# Designing a nanobody against a DUF1844 protein

The target is a DUF1844 domain-containing protein from Actinomycetota, possibly a single domain of it: MEGKTGEPSAEEMLEAVRSMKVADLLLSTAATLAQLGFAKLDESTRDLEQARLAIEGMKALLSSLEEAVPAEVLRDFHQVVANLQLSYAKAVE

The starting nanobody, numbered sequentially along its chain, is: EVQLVESGGGLVQAGGSLRLSCVASGITLRYNFLAWYRQPPGNERDWVATILMDTTFYADSVKGRFTVSRDNAKNTLYLQMNSLEPEDTATYYCWDFNFGIWGQGTLVTVSS

Backbone model:
């Protein structure tokens, strides 16, 4: 019945919750925040407060991922944060 | 500028196989929460399969017959469909949960 409207059944949802990895969802969120952060720094769609929020959100998520994901992945995301911070600093000049 | 484009649909006999592709442009799929849905003729869109990183989930009606996968180098989501049945006839859509976007769909027709 629950699957009649195009959504997974209750049993299918429970299986997903049991097997989904928290770190994967956190990485997915961080990747989204990165893309939104760059969009908010673009001159045509600039919103500096939203850009700052995206950067701070990424930093918080990445600090919780220490030891939870491969070091190379974490390093790549930290490099993205550094790039966002540089772009932010240039935008506020 | 952000697009998902499905392909690989067609006419196939029951028991046959097809592989659907969903190519993304303007976004990178690697870390995204992605799904396949299908819309049978005259019906609503139904969930088929989901992938996040290396974890996959399937609707009971397709378990053991369908496999979702992703090729990060090609920025492409796949759906391998085996042991196809006439009830699998539908337009298949890929969905990106992170950005809330649908592809245009690809029609699969399974004849008896």
């Amino acid at each position: 019945m629950e699957g009649k409207t195009g959504e997974p059944s209750a049993e299918e949802m429970l299986e997903a919750v049991r097997s989904m990895k928290v770190a994967d969802l956190l990485l997915s969120t961080a990747a989204t925040l990165a893309q939104l952060g760059f969009a908010k720094l673009d001159e045509s769609t600039r919103d500096l407060e939203q850009a700052r929020l995206a950067i701070e959100g990424m930093k918080a998520l990445l600090s919780s991922l220490e030891e939870a994901v491969p070091a190379e992945v974490l390093r790549d995301f930290h490099q993205v944060v550094a790039n966002l911070q540089l772009s932010y600093a240039k935008a506020v000049e | 500028e952000v697009q998902l484009v499905e392909s690989g649909g067609g006419l196939v006999q029951a028991g046959g196989s097809l592989r659907l592709s969903c190519v993304a442009s303007g976004i990178t799929l690697r870390y995204n929460f992605l799904a396949w849905y299908r819309q049978p003729p005259g019906n609503e869109r139904d969930w088929v399969a989901t992938i996040l990183m290396d974890t996959t989930f399937y609707a009971d009606s397709v378990k053991g017959r369908f496999t979702v996968s992703r090729d990060n180098a090609k920025n492409t989501l796949y759906l391998q469909m085996n042991s196809l049945e006439p009830e699998d006839t539908a337009t298949y859509y890929c969905w990106d949960f992170n950005f809330g976007i649908w592809g245009q769909g690809t029609l699969v027709t399974v004849s008896s």

All structures and outcomes here are computed predictions, and none comes from an experiment.

1. What does N32S/N98E, in the binder's CDR1 and CDR3, do to the starting design, our first reference? Predicted affinity decreases sharply, and no reliable complex emerges. Binder Asn32 only grazes target Ser28, whereas binder Asn98 hydrogen-bonds to target Ser28 and Thr32. A longer, charged glutamate may fit poorly against those hydroxyls, though either mutation could be responsible.

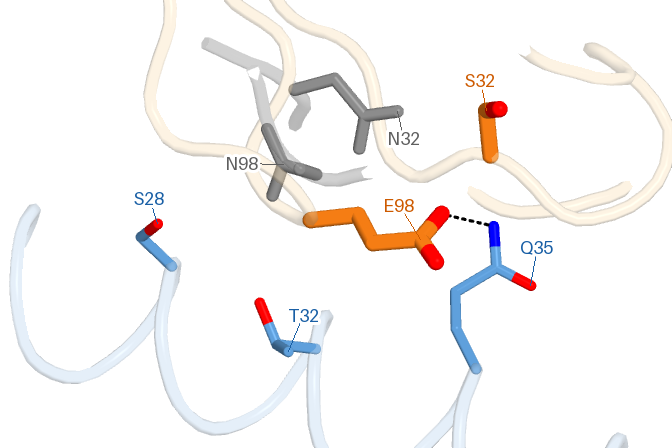
N98E and N32S near target Ser28, Thr32 and Gln35, with old side chains gray, new ones orange and target residues blue. Here and below, any dashes link polar atoms that lie close in one sampled model; the text counts only contacts that most of the models share.

2. How does the binder take F33W/T55L, which enlarges residues in CDR1 and CDR2? The pair is predicted to impair binding severely, leaving the pose uncertain. In the reference, Phe33 rests on target Met20 and Thr55 on target Ser19. Tryptophan may crowd the methionine, while leucine offers no polar partner to the serine.

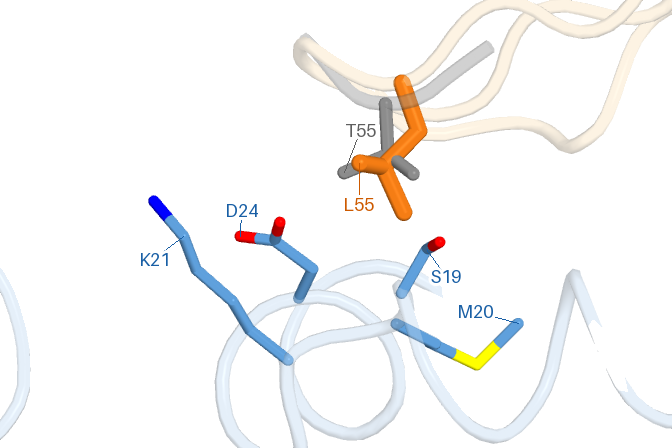
T55L beside target Ser19, Met20, Lys21 and Asp24.

3. What about more polar side chains in CDR1 and CDR2, with Y31N/M53K? This variant is far inferior by the score and cannot be placed reliably. Binder Tyr31 covers target Leu27, Ala31 and Phe77, a hydrophobic patch that asparagine would probably leave exposed. Lysine might seem a good match for target Asp24, which Met53 touches, but any benefit fails to rescue the pair.

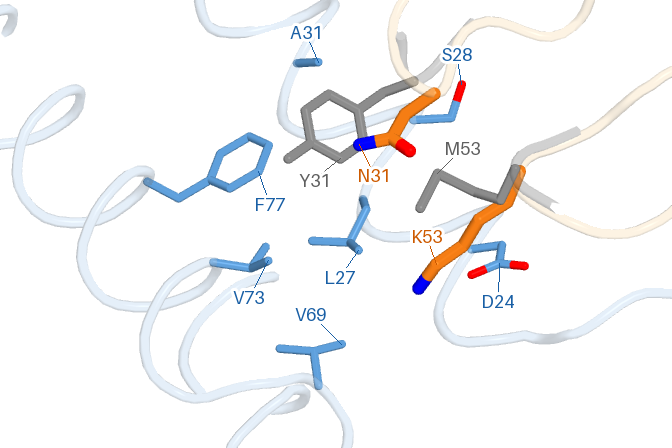
Y31N and M53K laid onto the reference pose, with target Asp24, Leu27, Ala31 and Phe77.

4. Suppose we shrink one residue in CDR1 and one in CDR2, with I27V/F57N? Predicted affinity increases, and this variant becomes the reference. Binder Val27 brushes target Gln35 just as isoleucine does. Asn57 gives up the phenylalanine's contact with target Met20, stays against Ala16 and adds a hydrogen bond to Ser19. Elsewhere, binder Phe97 reaches target Met13, while binder Lys63 loses its salt bridge to target Glu15. The new hydrogen bond is a plausible source of the gain, though it is not tested alone.

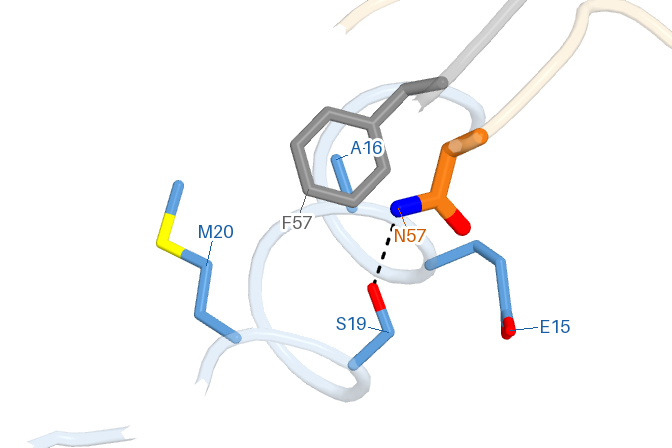
F57N among target Glu15, Ala16, Ser19 and Met20.

5. Can CDR1 lose a ring while CDR2 gains one, as in F33V/L52F? The exchange is predicted to impair binding greatly, and no dependable pose is found. Binder Phe33 lies against target Met13 and Met20, and binder Leu52 against target Met20, Asp24 and Leu25. Valine may leave a gap in this largely hydrophobic cluster, and a rigid ring may not fit the leucine's space.

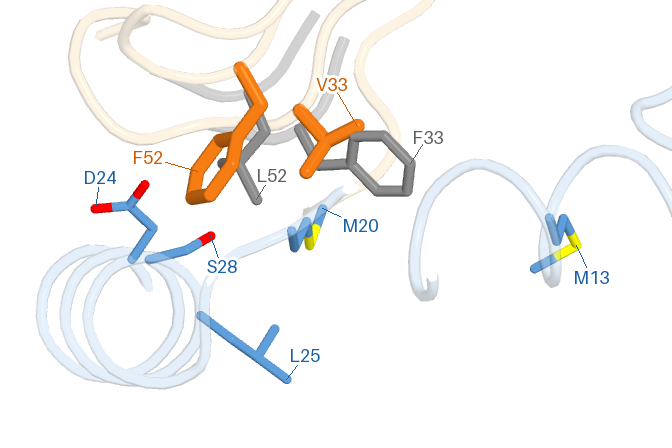
L52F and F33V with target Met13, Met20, Asp24 and Leu25.

6. What follows from two long, flexible side chains, Y31M/N57R? Predicted affinity decreases, and the pose shifts. Binder Met31 keeps the backbone hydrogen bond to target Ser28 and the contacts with Ala31 and Phe77, but loses Leu27. Binder Arg57 still bonds to target Ser19 and adds a bond to the backbone of Arg18, bringing two positive charges together. Repulsion and thinner hydrophobic cover may outweigh the new contacts.

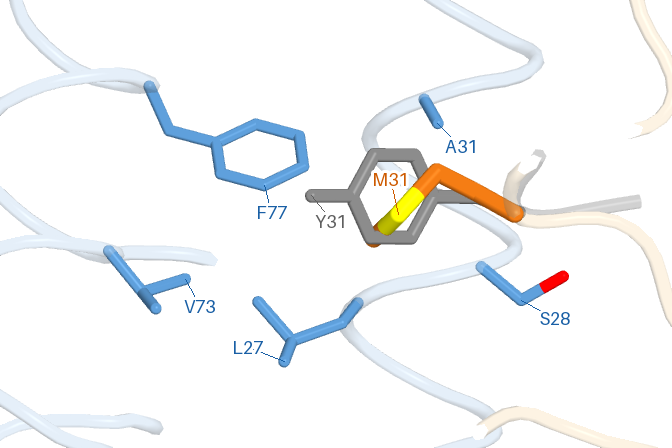
Y31M facing target Leu27, Ser28, Ala31 and Phe77.

7. How does V27Y/N98D fare, with a ring in CDR1 and an acid in CDR3? By the score it is much inferior. Yet binder Tyr27 sits more fully on target Gln35, and Asp98 retains the hydrogen bonds to target Ser28 and Thr32. The contacts do not explain the loss. One possibility is the cost of shielding a negative charge from water, which would also fit the earlier glutamate.

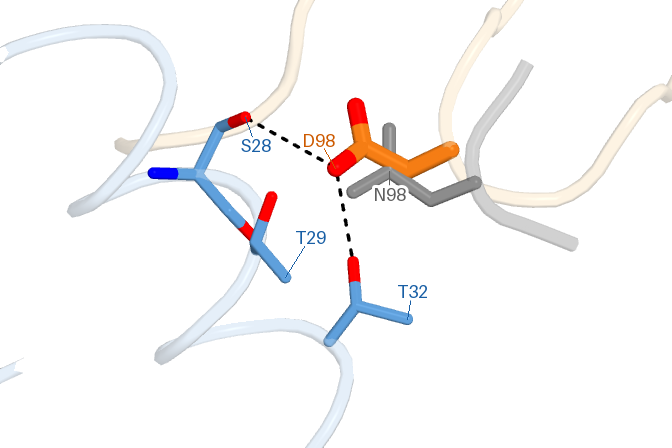
N98D beside target Ser28, Thr29 and Thr32.

8. What if both mutations fall in CDR2, as in T50D/N57Y? Together they are predicted to impair binding. Binder Asp50, like the threonine, has only marginal contact around target Ala16. Tyr57 leans on target Glu15 and Ser19, giving up the asparagine's Ala16 contact and Ser19 hydrogen bond. That exchange may be unfavorable, as may an added acid near Glu15.

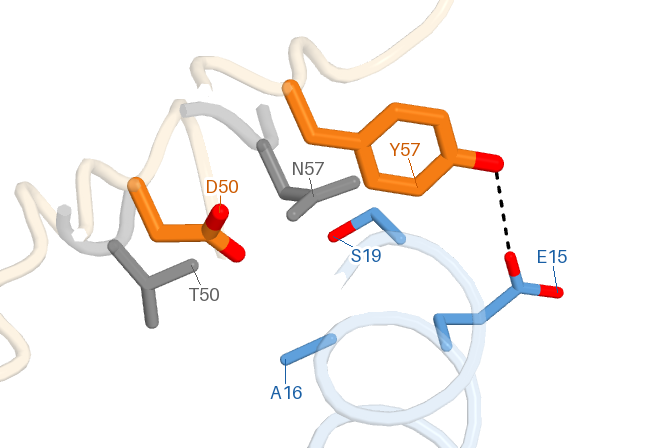
N57Y and T50D with target Glu15, Ala16 and Ser19.

9. What do two tyrosines, N32Y/L52Y, bring to CDR1 and CDR2? Predicted affinity decreases steeply, with no trustworthy pose. Binder Asn32 skims target Ser28, Thr32 and Gln35, where a ring may lack room. Binder position 52 again receives an aromatic side chain, which suggests that the site by target Met20 and Leu25 prefers leucine's shape.

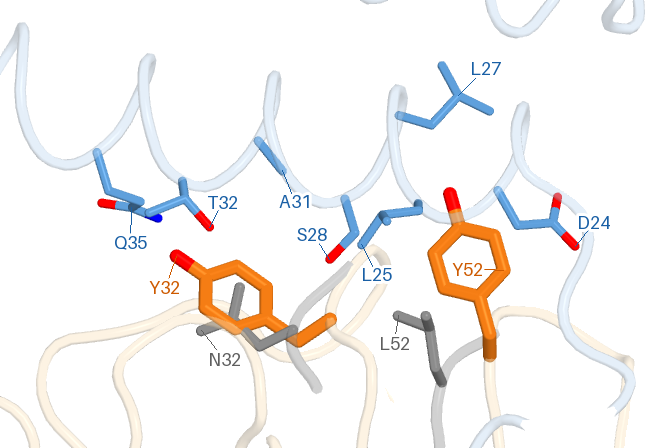
L52Y and N32Y along target Asp24, Leu25, Ser28, Thr32 and Gln35.

10. And aliphatic residues in CDR2 and CDR3, with N57V/F99L? The variant is inferior by the score. Binder Val57 touches target Glu15 and Ala16 but cannot hydrogen-bond to Ser19 through its side chain. Binder Phe99 spans target Thr32, Gln35 and Leu36, whereas Leu99 here scarcely reaches Gln35. The salt bridge from binder Lys63 returns, apparently without making up for these losses.

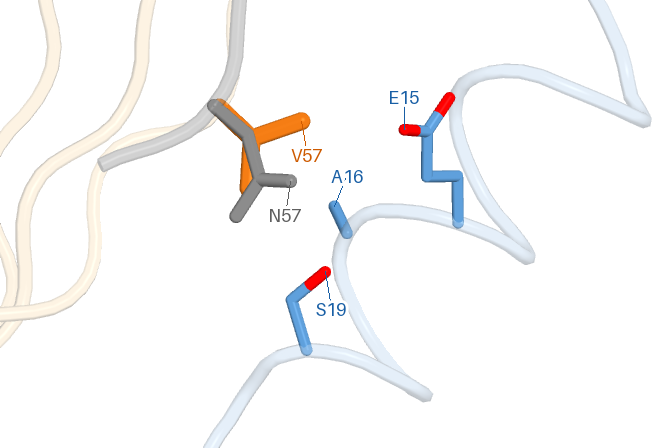
N57V next to target Glu15, Ala16 and Ser19.

11. What happens with N32Q/T55Y, two larger polar side chains? They are predicted to impair binding heavily. Binder Gln32 remains in light contact with the target. Tyr55 settles on target Ser19 and Met20 and bonds to the backbone of Ala16, but binder Asn57 loses its bond to Ser19. The ring may disturb its neighbor, so added contacts need not mean a better interface.

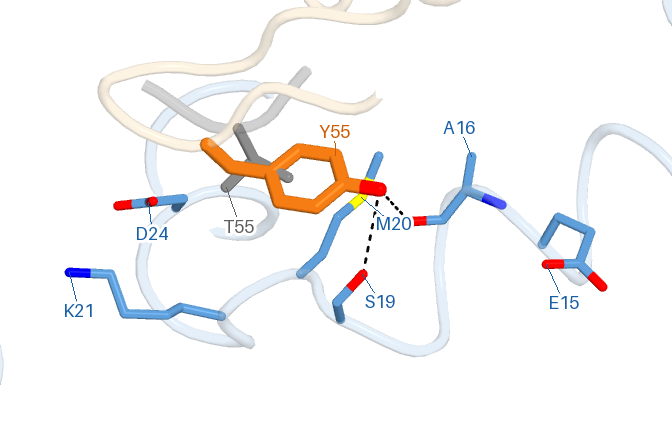
T55Y near target Ala16, Ser19 and Met20.

12. Where does Y31R/F33P, replacing two CDR1 aromatics, leave us? Predicted affinity decreases drastically, and the binder has no convincing placement. Arginine brings charge to the hydrophobic patch of target Leu27, Ala31 and Phe77. Proline removes the ring from target Met13 and Met20 and constrains the binder's backbone. Either could account for the result.

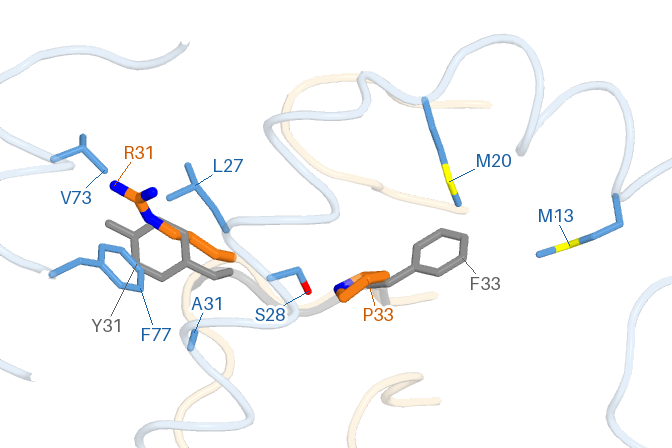
Y31R and F33P laid onto the reference pose, with target Met13, Met20, Leu27 and Phe77.

13. How about more hydrophobic bulk in CDR1 and CDR3, through T28L/F97W? This variant is inferior by the score. Binder Leu28 only brushes target Gln35, as threonine does, and Trp97 holds no lasting contact where phenylalanine meets target Met13. The extra bulk seems to find nothing to bury itself against.

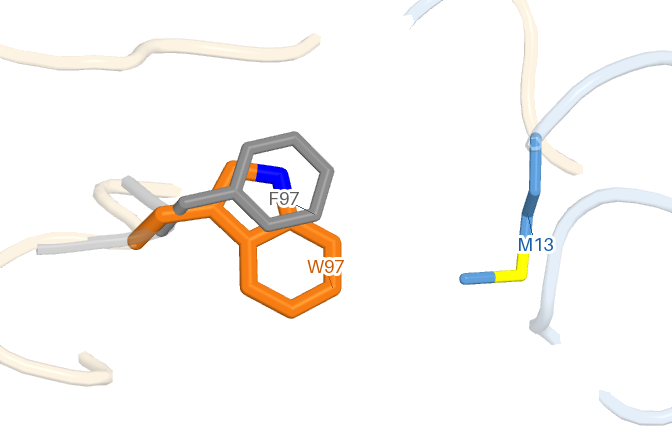
F97W and target Met13.

14. What is the effect of N32A/F97H, again in CDR1 and CDR3? It is predicted to improve binding, and both mutations enter the reference. Binder Ala32 just grazes target Ser28. His97 also lets go of target Met13, so that contact appears dispensable. Meanwhile, binder Phe33 gains contact with target Leu25, and binder Asn98 with target Thr32. The smaller residues may let these neighbors seat more closely, though the credit cannot be divided.

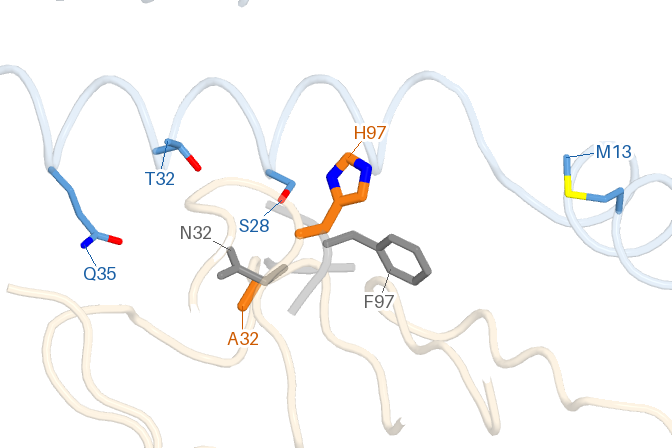
N32A and F97H with target Met13, Ser28, Thr32 and Gln35.

15. What does G26S/N98I do, one mutation in CDR1 and one in CDR3? Predicted affinity decreases greatly, and the pose becomes unreliable. Binder Gly26 makes a backbone hydrogen bond to target Gln35, which may depend on glycine's flexibility. Isoleucine at binder position 98 cannot supply the side-chain hydrogen bonds to target Ser28 and Thr32.

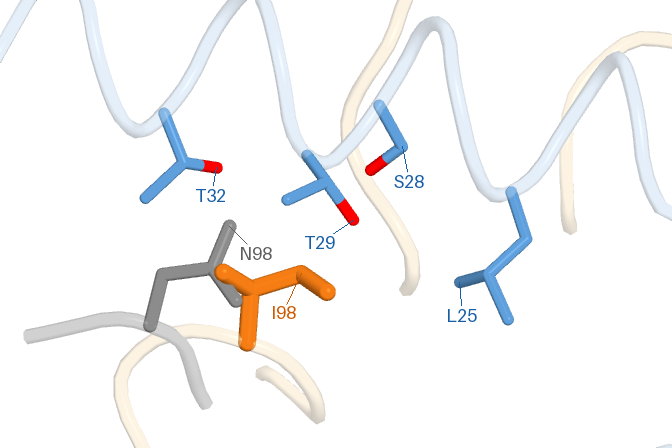
N98I among target Leu25, Ser28, Thr29 and Thr32.

16. How do the more conservative mutations M53L/N98S compare? The score rates the variant inferior. Binder Leu53 rests on target Asp24 much as methionine does. Ser98 keeps the hydrogen bond and packing with target Thr32 but loses the bond to Ser28. Serine is probably too short to bridge both hydroxyls.

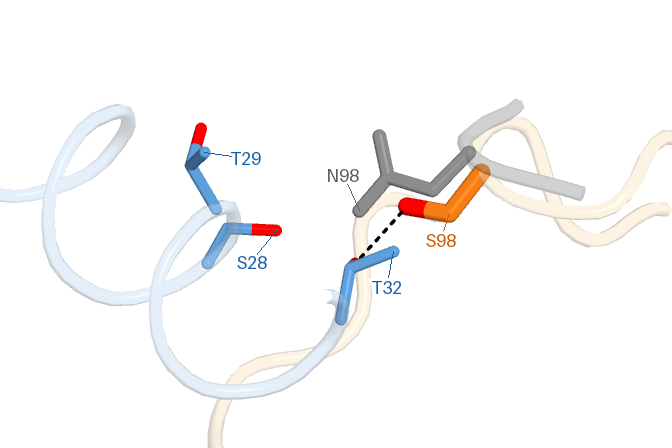
N98S beside target Ser28, Thr29 and Thr32.

17. What comes of trimming CDR2 and CDR3 with M53G/F99L? The variant is superior by the score and becomes the reference. Binder Gly53 nearly withdraws from target Asp24, and Leu99 keeps target Thr32 while releasing Gln35 and Leu36. Binder Asn98 adds a hydrogen bond to the backbone of target Ser28, although binder Tyr31 loses its own bond to Ser28 and its contact with Ala31. Removing a greasy side chain from beside an acid may help. F99L also appears in variant 10, so its value may depend on its companions.

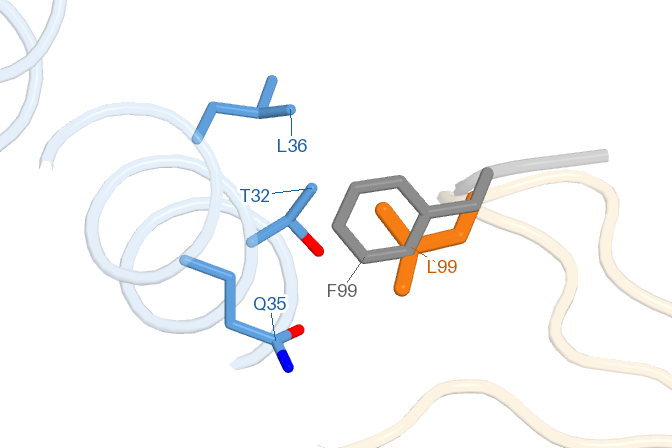
F99L with target Thr32, Gln35 and Leu36.

18. What does CDR2 make of L52R/D54Y? The pair is predicted to impair binding severely, and no credible pose results. Arginine could in principle pair with target Asp24, but it replaces the leucine that also lies on target Met20 and Leu25. Tyrosine adds bulk where binder Asp54 only skims target Asp24. Disrupted hydrophobic packing is a likely cause, though not an isolated one.

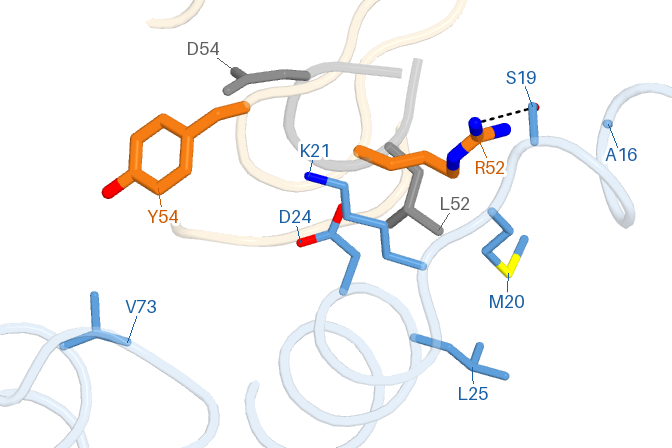
L52R and D54Y near target Met20, Asp24 and Leu25.

The best design overall is variant 17, which carries I27V/N32A/M53G/F57N/F97H/F99L. It is far superior to the start by the score, with a confidently predicted interface. Its sequence is: EVQLVESGGGLVQAGGSLRLSCVASGVTLRYAFLAWYRQPPGNERDWVATILGDTTNYADSVKGRFTVSRDNAKNTLYLQMNSLEPEDTATYYCWDHNLGIWGQGTLVTVSS

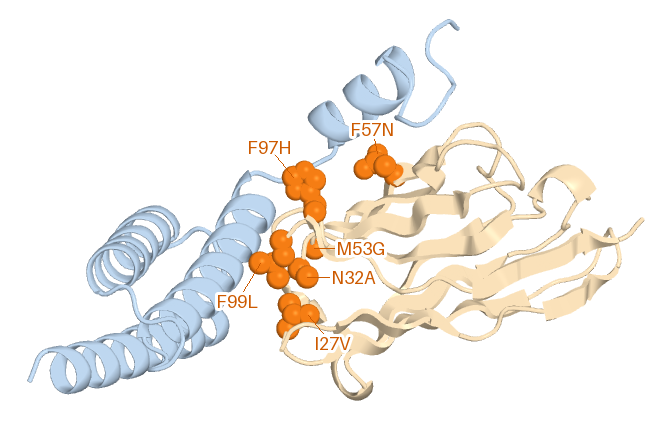
The final complex, with the target pale blue, the binder pale orange and side chains that differ from the start as orange spheres.

What, then, does this target want from a binder? Because the mutations come in pairs, preferences at single positions are inferences. The predictions favor hydrophobic side chains of the right shape: binder Tyr31 on target Leu27, Val73 and Phe77, and binder Phe33 and Leu52 on target Met20 and Leu25. For the target's hydroxyls they favor compact, neutral, polar partners: binder Asn98 for Ser28 and Thr32, and binder Asn57 and Thr55 for Ser19.

The framework contributes too, with binder Trp47 on target Gly6, Pro8 and Glu12, and binder Lys63 paired with target Glu15. Around these anchors, the predictions favor the binder's small Gly26, Val27, Ala32 and Gly53, alongside His97 and Leu99. They disfavor bulk at binder positions 32 and 55, rings or charge at 52, acids or a hydrophobic residue at 98, and replacement of the aromatics at 31 and 33.